The starting design was an 88-residue helical minibinder, modelled against an MmcQ-like protein from the Bacteroidota/Chlorobiota group.

Target sequence: MDNLTFITHCLSFDEVMELPHFEKTSFRVNKKIFATLNLQKMQATFKLSAVDQSVFCDYDSNQIRPATGAWGKQGWTIFDLTTLPDEMIIDALTLSYCNVAPKKLSEKYKY

Starting design: MVVELVIRLLELLISYLDADESWQRDLLERLLERLRSGRISPRKLERIVEFVERRFRRAGGRPPREFEELLREIYERFEEYRRRRRRR

This is the structural model for those sequences.
């Protein structure tokens, strides 16, 4: 998945705001980050439950891995956009949005 | 062995996947390969079961009786394991 397509998916969720930071950008709902993008590395980060993080990382430990340190322990997980299936990336992105967004906004996805 | 029950659960789920669910099939097949070929920690096994249960129930519909029976038996084995560890 290329960067523009990924950004388009992030902005398709309700009440999302993008906030760029240097070579990275972040996507927020209710002022809380649910996804980041490193534009040069084409790597996204998502906030996953411990269960989802464990299984996704075991699926492909080279292309899916916890963020370093405390970030990874809180569920932040790095996904390589260039090699992973687009539908998997969209699923993980939706999980992250639903983990962060208020229930009123997330309940329509049934995640 | 509880691992054999989880293998049967994953095989059942693969049989219910539609043709357009290719990445979900690939994920489940890789999990099966891990279960069949190597040791897996009880914690990782529990996480696999929870992961697949959530996803199957998310799809909606009425689960097959075999799915519910396998899950019930798997969770009973997990509880037995926890009780034995608590006694020691």
């Amino acid at each position: 998945m290329d960067n523009l397509t990924f950004i388009t998916h992030c902005l398709s969720f309700d009440e999302v705001m993008e906030l760029p930071h240097f070579e990275k950008t972040s996507f927020r709902v209710n002022k809380k980050i649910f996804a980041t993008l490193n534009l040069q590395k084409m790597q996204a980060t998502f906030k996953l439950s411990a269960v989802d993080q464990s299984v996704f990382c075991d699926y492909d430990s080279n292309q899916i891995r916890p963020a370093t340190g405390a970030w990874g322990k809180q569920g932040w997980t790095i996904f390589d956009l260039t090699t992973l299936p687009d539908e998997m990336i969209i699923d993980a992105l939706t999980l992250s949005y639903c983990n962060v967004a208020p229930k009123k906004l997330s309940e329509k996805y049934k995640y | 062995m509880v691992v054999e029950l989880v293998i049967r659960l994953l095989e059942l789920l693969i049989s219910y996947l539609d043709a357009d669910e290719s990445w979900q099939r690939d994920l489940l097949e890789r999990l099966l390969e891990r279960l069949r070929s190597g040791r897996i920690s009880p914690r990782k096994l529990e996480r696999i079961v929870e992961f697949v249960e959530r996803r199957f129930r998310r799809a909606g519909g009425r689960p097959p009786r075999e799915f519910e029976e396998l899950l019930r038996e798997i969770y009973e084995r997990f509880e037995e394991y926890r009780r034995r560890r608590r006694r020691r």

The binder lay on the target with its second and third helices. From helix 2, Trp23 rested on the target's Phe56, Pro85, Glu87, Met88 and Asp91, while Asp26, Leu27 and Arg30 gathered around the target's Tyr59. From helix 3, Phe51 covered the target's Asp52, Val55 and Phe56. Salt bridges tied binder Arg34 and Lys44 to target Asp58, and binder Arg55 and Arg58 to target Asp91.

All structures and binding changes here came from computer prediction, not from measurement. Each mutant was made from, and compared with, the best design so far, called the parent. Swapped residues always belong to the binder and their contact partners to the target.

The first mutant combined D26E, R30K and R55Q. Asp26 and Arg30 had hydrogen-bonded to Tyr59, and Arg30 and Arg55 had paired with target Asp60 and Asp91, respectively. Predicted binding was essentially unchanged, so the parent stayed. Glu26 and Lys30 preserved the Tyr59 contacts, but both salt bridges disappeared. A new one, from binder Arg54 to target Asp52, may have compensated.

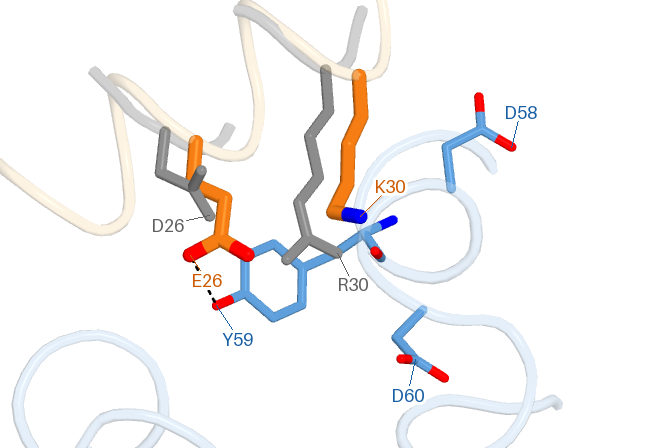
R30K and D26E beside target Asp58, Tyr59 and Asp60, with old side chains in gray, new ones in orange and target residues in blue. These views use one predicted model apiece and draw its polar contacts as dashes; the text counts only contacts that most of the models share.

L32A changed a leucine with no stable target contact, and R58K changed the arginine that paired with Asp91 and lay against Lys110 and Tyr111. The mutant was predicted to bind far worse. Lys58 still reached Lys110 and Tyr111 but not Asp91. That loss may have mattered, though so may the smaller side chain at 32.

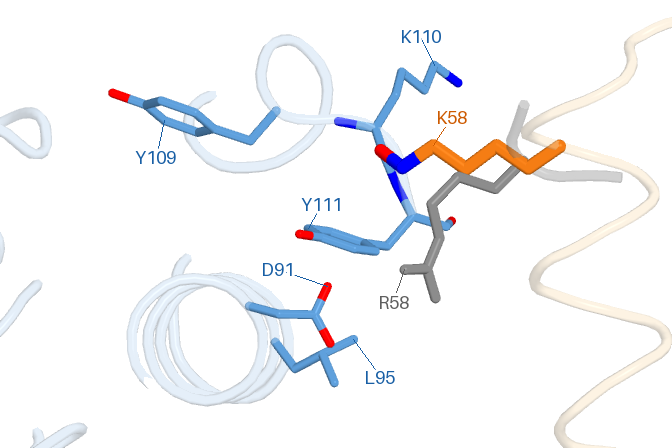
R58K with target Asp91, Leu95, Lys110 and Tyr111.

L27F, E50L and R55V altered residues that had met Tyr59, Val51 and Asp91, respectively. The modelled interface deteriorated sharply, and the binder could not be placed reliably. Phenylalanine may have crowded the space beside Tyr59, but two charged side chains were removed along with it.

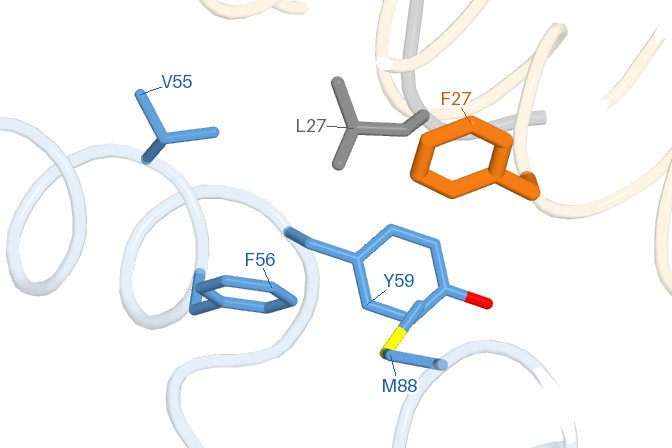
L27F among target Val55, Phe56, Tyr59 and Met88.

D26Y, F51N and R58W came next, replacing a hydrogen bond partner of Tyr59, the ring over Val55 and Phe56, and a partner of Asp91. This mutant scored below the parent and sat in a different pose. Tyr26 now met Val51, Asp52 and Val55, Trp58 lay on Glu87, and Asn51 hardly reached the target. Losing both a hydrophobic anchor and a charge pair plausibly let the binder shift.

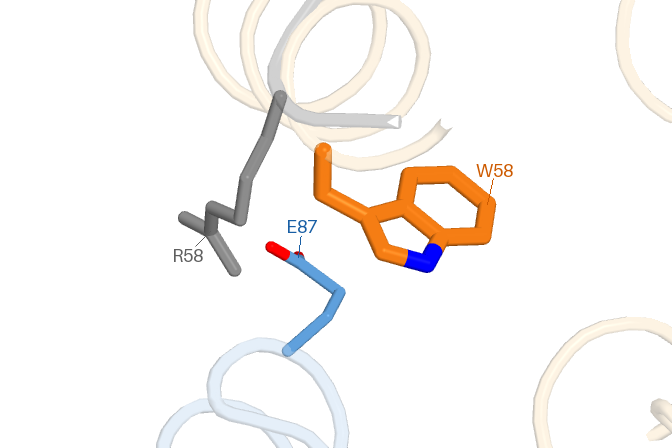
R58W near target Glu87, with the old binder overlaid on the new pose.

R34K, E50R and R58L changed the residues facing Asp58, Val51 and Asp91, respectively. Together they were predicted to be strongly deleterious, and no dependable pose emerged. Leucine cannot pair with an aspartate, and the charge at 50 was reversed, so either could have contributed.

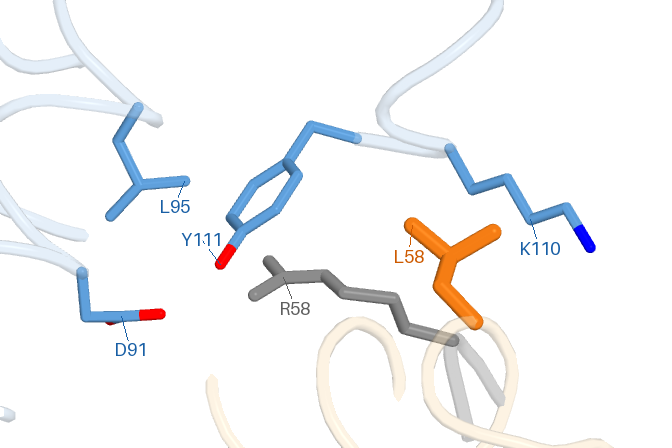
R58L with target Asp91, Leu95, Lys110 and Tyr111.

L27V and L31A shortened the leucines on Tyr59 and Val55, while R58Q removed a charge facing Asp91. Predicted binding was greatly reduced, with the binder's position left uncertain. The smaller side chains probably covered the hydrophobic patch less well, although their effect could not be separated from that of Gln58.

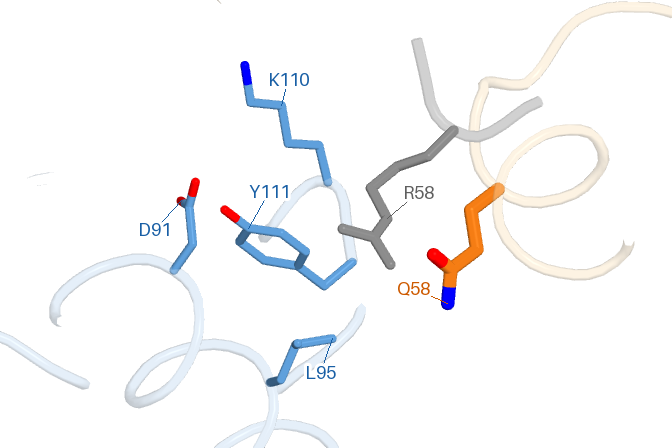
R58Q near target Asp91, Leu95, Lys110 and Tyr111.

D20H, F51N and R55K replaced a loop aspartate that grazed Glu87, the ring over Val55 and Phe56, and an arginine paired with Asp91. The mutant scored far below the parent and gave no credible complex. A small polar asparagine seemed a poor substitute for a ring on a nonpolar surface, but again it was not tested alone.

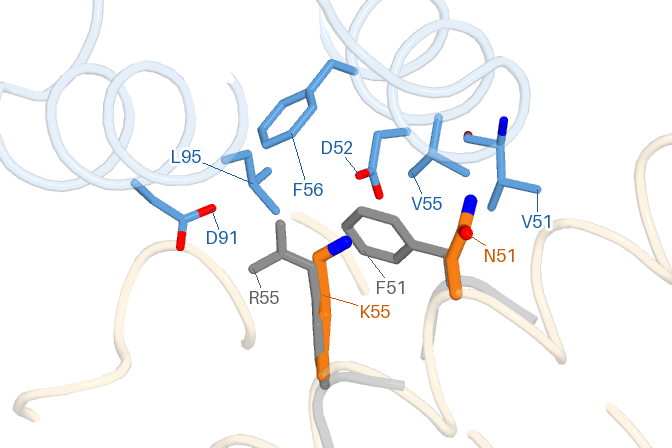
F51N and R55K, overlaid on the parent's pose, with target Val51, Asp52, Val55, Phe56 and Asp91.

I40A trimmed a loop residue with no lasting target contact, and R47N shortened the arginine lying on Val51 and Ser54. The modelled interface improved, and this mutant became the parent. Asn47 kept both contacts and added a hydrogen bond to Ser54, suggesting that a short amide suited the nearby hydroxyl, though Ala40 may have helped indirectly. Binder Arg58 lost its salt bridge to Asp91, so that pairing alone was unlikely to explain the earlier results at 58.

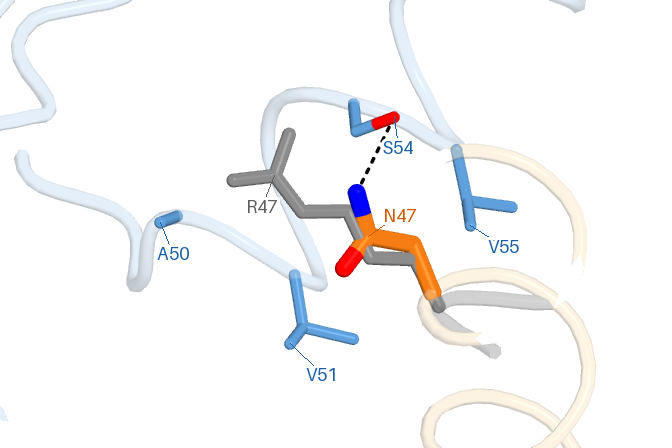
R47N beside target Ala50, Val51, Ser54 and Val55.

D26M, L31R and R34Y were tried on the new parent, where Asp26 bonded to Tyr59, Leu31 touched Val55 and Asp58, and Arg34 paired with Asp58. The mutant was predicted to bind much worse, and its pose was unresolved. It had given up polar interactions and put a charge where leucine had covered a valine, either of which could have been costly.

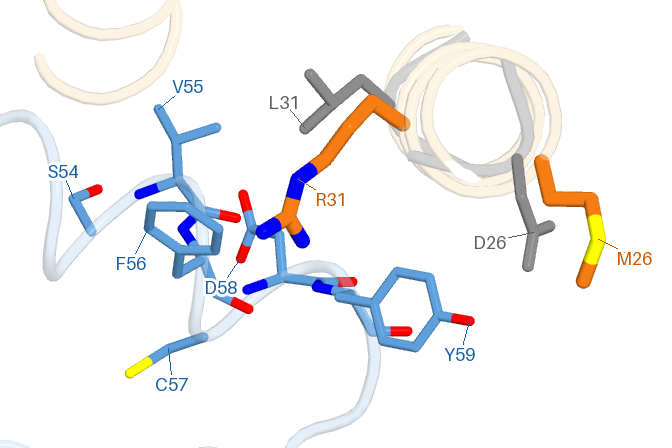
D26M and L31R, overlaid on the parent's pose, with target Val55, Asp58 and Tyr59.

D18G and I74A changed residues without steady target contacts, and R30K changed the arginine that lay on Tyr59 and bonded to its backbone. The set was predicted to be beneficial and was carried forward as the parent. Lys30 kept the packing but lost the hydrogen bond. Elsewhere, binder Arg54 bonded to target Ser49, binder Arg58 regained Asp91, and binder Phe51 drew away from Asp52 and Phe56. Since R30K had also appeared in a neutral mutant, the swaps outside the interface may have helped by subtly reseating the helices.

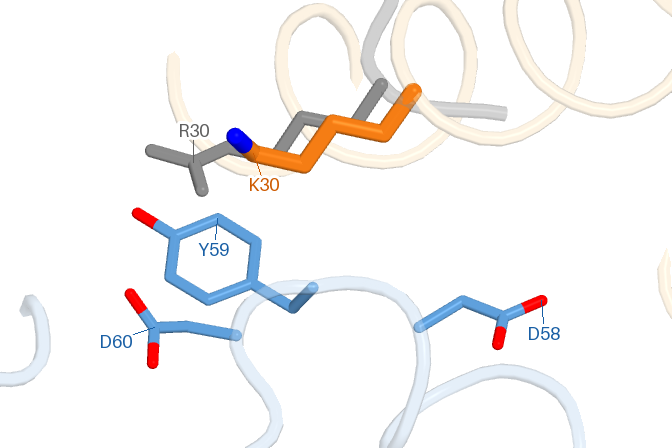
R30K beside target Asp58, Tyr59 and Asp60.

R54Y and R58K replaced the arginine bonded to Ser49 and the one spanning Asp91, Lys110 and Tyr111. Predicted binding fell steeply. Tyr54 only brushed Leu95 and Tyr111, and binder Asn47 lost its bond to Ser54. Lys58 kept the salt bridge but left Lys110, so a positive charge there was apparently not enough to hold this edge together.

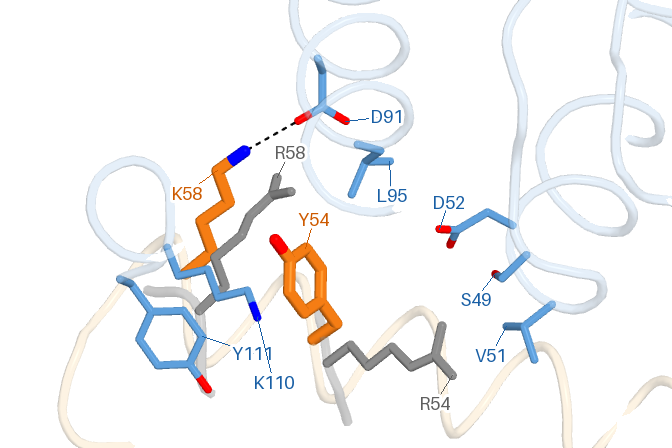
R58K and R54Y with target Ser49, Asp91, Leu95, Lys110 and Tyr111.

W23F reduced the ring lying across Phe56, Pro85, Glu87, Met88 and Asp91, and E50N shortened the glutamate on Val51. The pair was predicted to be highly deleterious, leaving no trustworthy pose. Both swaps offered less surface to the target, a possible cause.

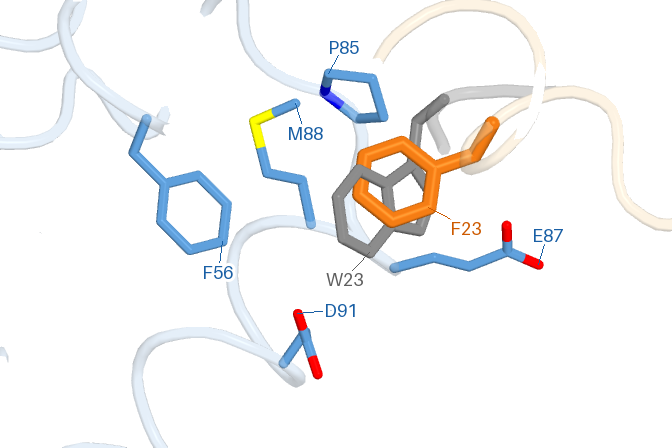
W23F against target Phe56, Pro85, Glu87, Met88 and Asp91.

R54Y, at the partner of Ser49, was then paired with R85A, at a helix 4 residue that made no regular target contact. The mutant scored well below the parent, by a large margin, and could not be positioned with confidence. As the only interface swap, Tyr54 was the likelier cause, perhaps because a rigid ring could not mimic arginine's flexible polar reach.

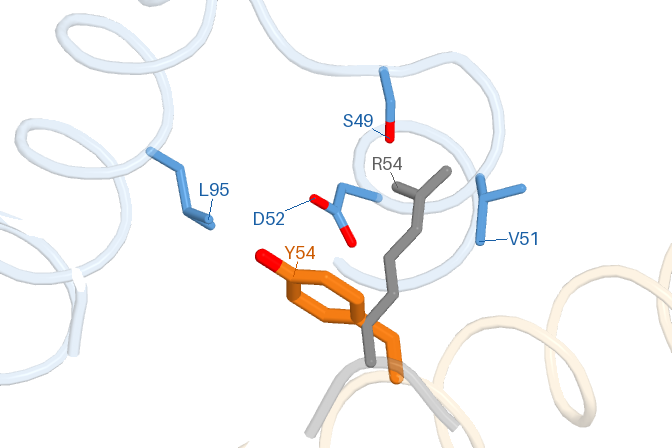
R54Y near target Ser49, Val51, Asp52 and Leu95.

W23F returned with E50Q, again changing the broad tryptophan contact and the glutamate on Val51. The modelled interface deteriorated greatly. Gln50 still touched Val51, but Phe23 fell short of Phe56, which binder Leu27 now met instead. Binder Lys44 also lost hydrogen bonds it had acquired with Ser54. This pointed to a need for tryptophan's larger ring, although both Phe23 mutants also lacked the charge at 50.

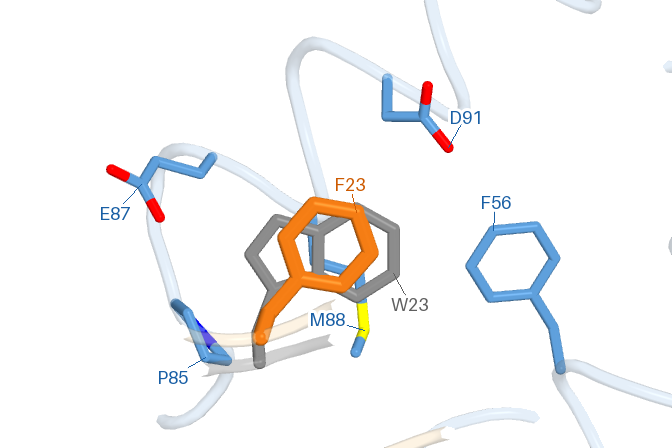
W23F with target Phe56, Pro85, Glu87, Met88 and Asp91.

D20N altered the aspartate at the fringe of Glu87, and K44R the lysine that bonded to Ser54 and paired with Asp58. The mutant was predicted to bind worse. Asn20 made no steady contact, and Arg44 kept only the salt bridge. Binder Leu27 also slipped off Val55, and Leu31 off Asp58. Lysine's compact tip probably fitted between Ser54 and Asp58 better than a broad guanidinium group.

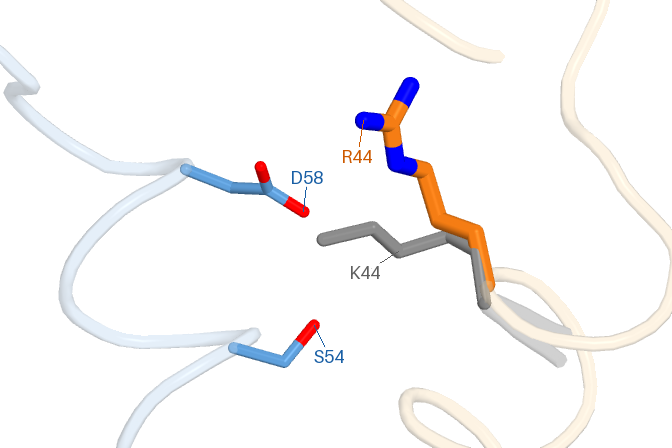
K44R beside target Ser54 and Asp58.

R34K changed an arginine paired with Asp58, and G60V a loop glycine with no stable target contact. The combination was predicted to be neutral and was not kept. Lys34 lay against Asp58 without a salt bridge, and binder Arg54 let go of Ser49, so neither interaction appeared essential.

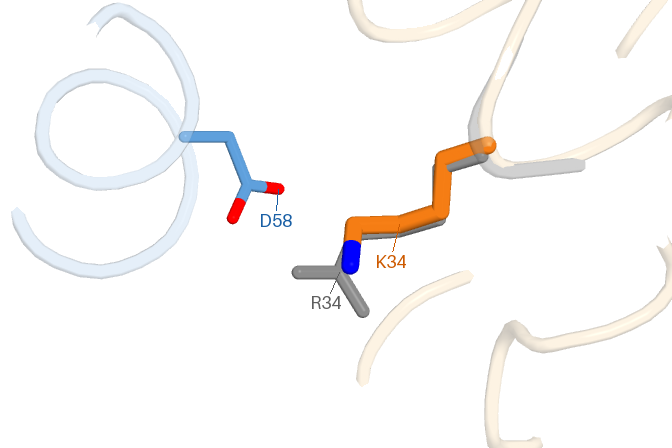
R34K next to target Asp58.

D20R, R34K and R54Y replaced the residues at Glu87, Asp58 and Ser49, respectively. Predicted binding was reduced. Arg20 found no steady partner, Lys34 kept the salt bridge, and Tyr54 settled on Leu95 and Tyr111. Tyrosine had now featured in three poorer mutants, yet the Ser49 bond had just seemed dispensable, so the ring's bulk or the missing charge may have mattered more.

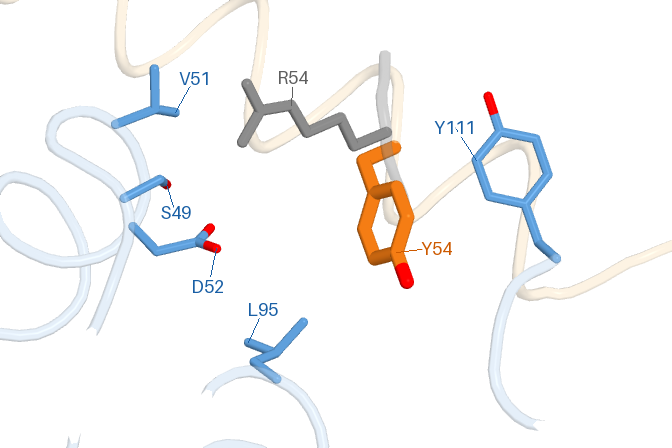
R54Y among target Ser49, Val51, Asp52, Leu95 and Tyr111.

F51L and R55K made conservative changes to the ring on Val55 and an arginine paired with Asp91. The mutant scored far below the parent, with no convincing pose. Keeping hydrophobicity and charge did not suffice, suggesting that shape mattered at one or both positions.

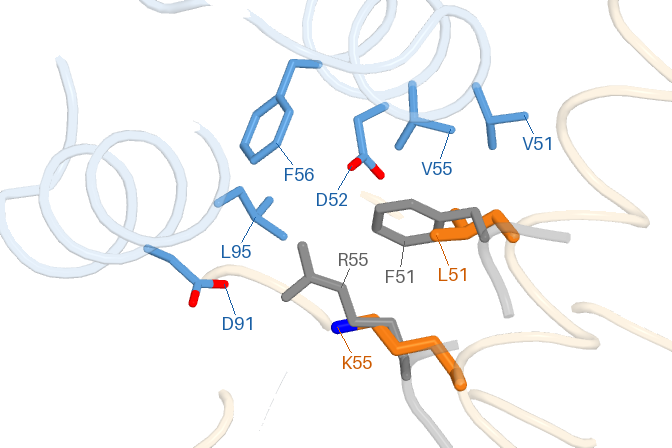
F51L and R55K with target Val51, Asp52, Val55, Phe56 and Asp91.

K30M and F51I replaced the lysine on Tyr59 and the phenylalanine on Val55. Predicted binding dropped sharply, and the pose was again uncertain. Every mutant lacking Phe51 had fared worse, consistent with a need for its flat ring, though each carried other swaps.

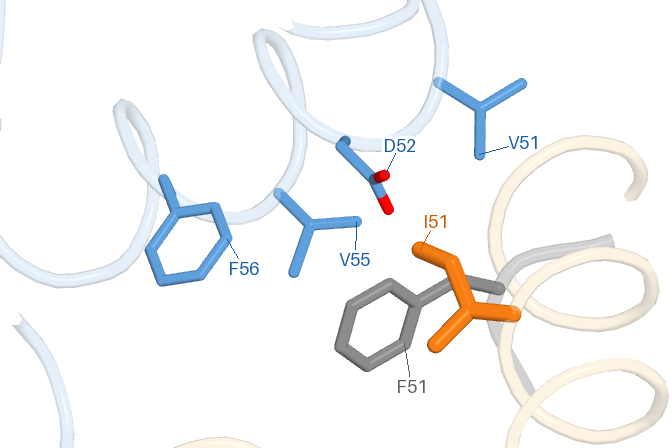
F51I near target Val51, Asp52, Val55 and Phe56.

The best design overall carried I40A and R47N together with D18G, R30K and I74A. It had a confidently modelled interface and was predicted to bind far better than the start.

Final design: MVVELVIRLLELLISYLGADESWQRDLLEKLLERLRSGRASPRKLENIVEFVERRFRRAGGRPPREFEELLREAYERFEEYRRRRRRR

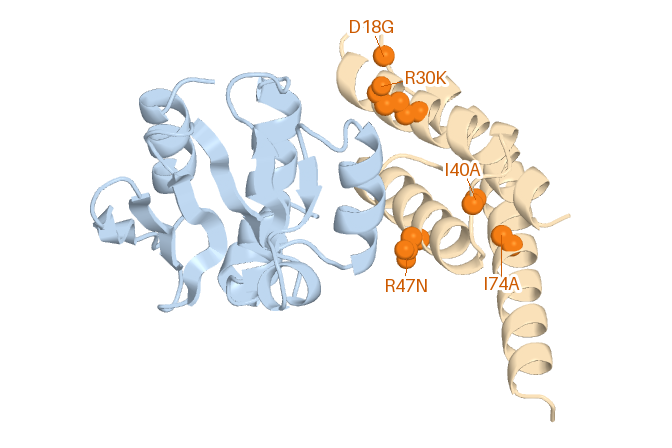
The whole final complex, with the target in pale blue, the binder in pale orange and side chains that differ from the start as orange spheres.

For this target, the predictions favored a hydrophobic center with a mostly basic rim, though no swap was tested alone. The center comprised binder Trp23 across the target's Phe56, Pro85 and Met88, leucines at 27 and 31 over Val55 and Tyr59, and Phe51 on Val55. Around the target's Ser54 and Asp58, they favored a short amide at binder position 47 and lysine at 44. Either lysine or arginine served at 30 and 34. Arginine was preferred at 54, near target Ser49, and at 58, facing Asp91 and the target's C-terminus. Arg55 also paired with Asp91, although glutamine was tolerated there in one mutant. Glu50 on target Val51 was best left alone, since every mutant that changed it scored far lower. The predictions argued against shrinking the rings at 23 and 51, replacing the leucines at 27 and 31, putting tyrosine at 54, or assuming that lysine and arginine were interchangeable at 44, 55 and 58.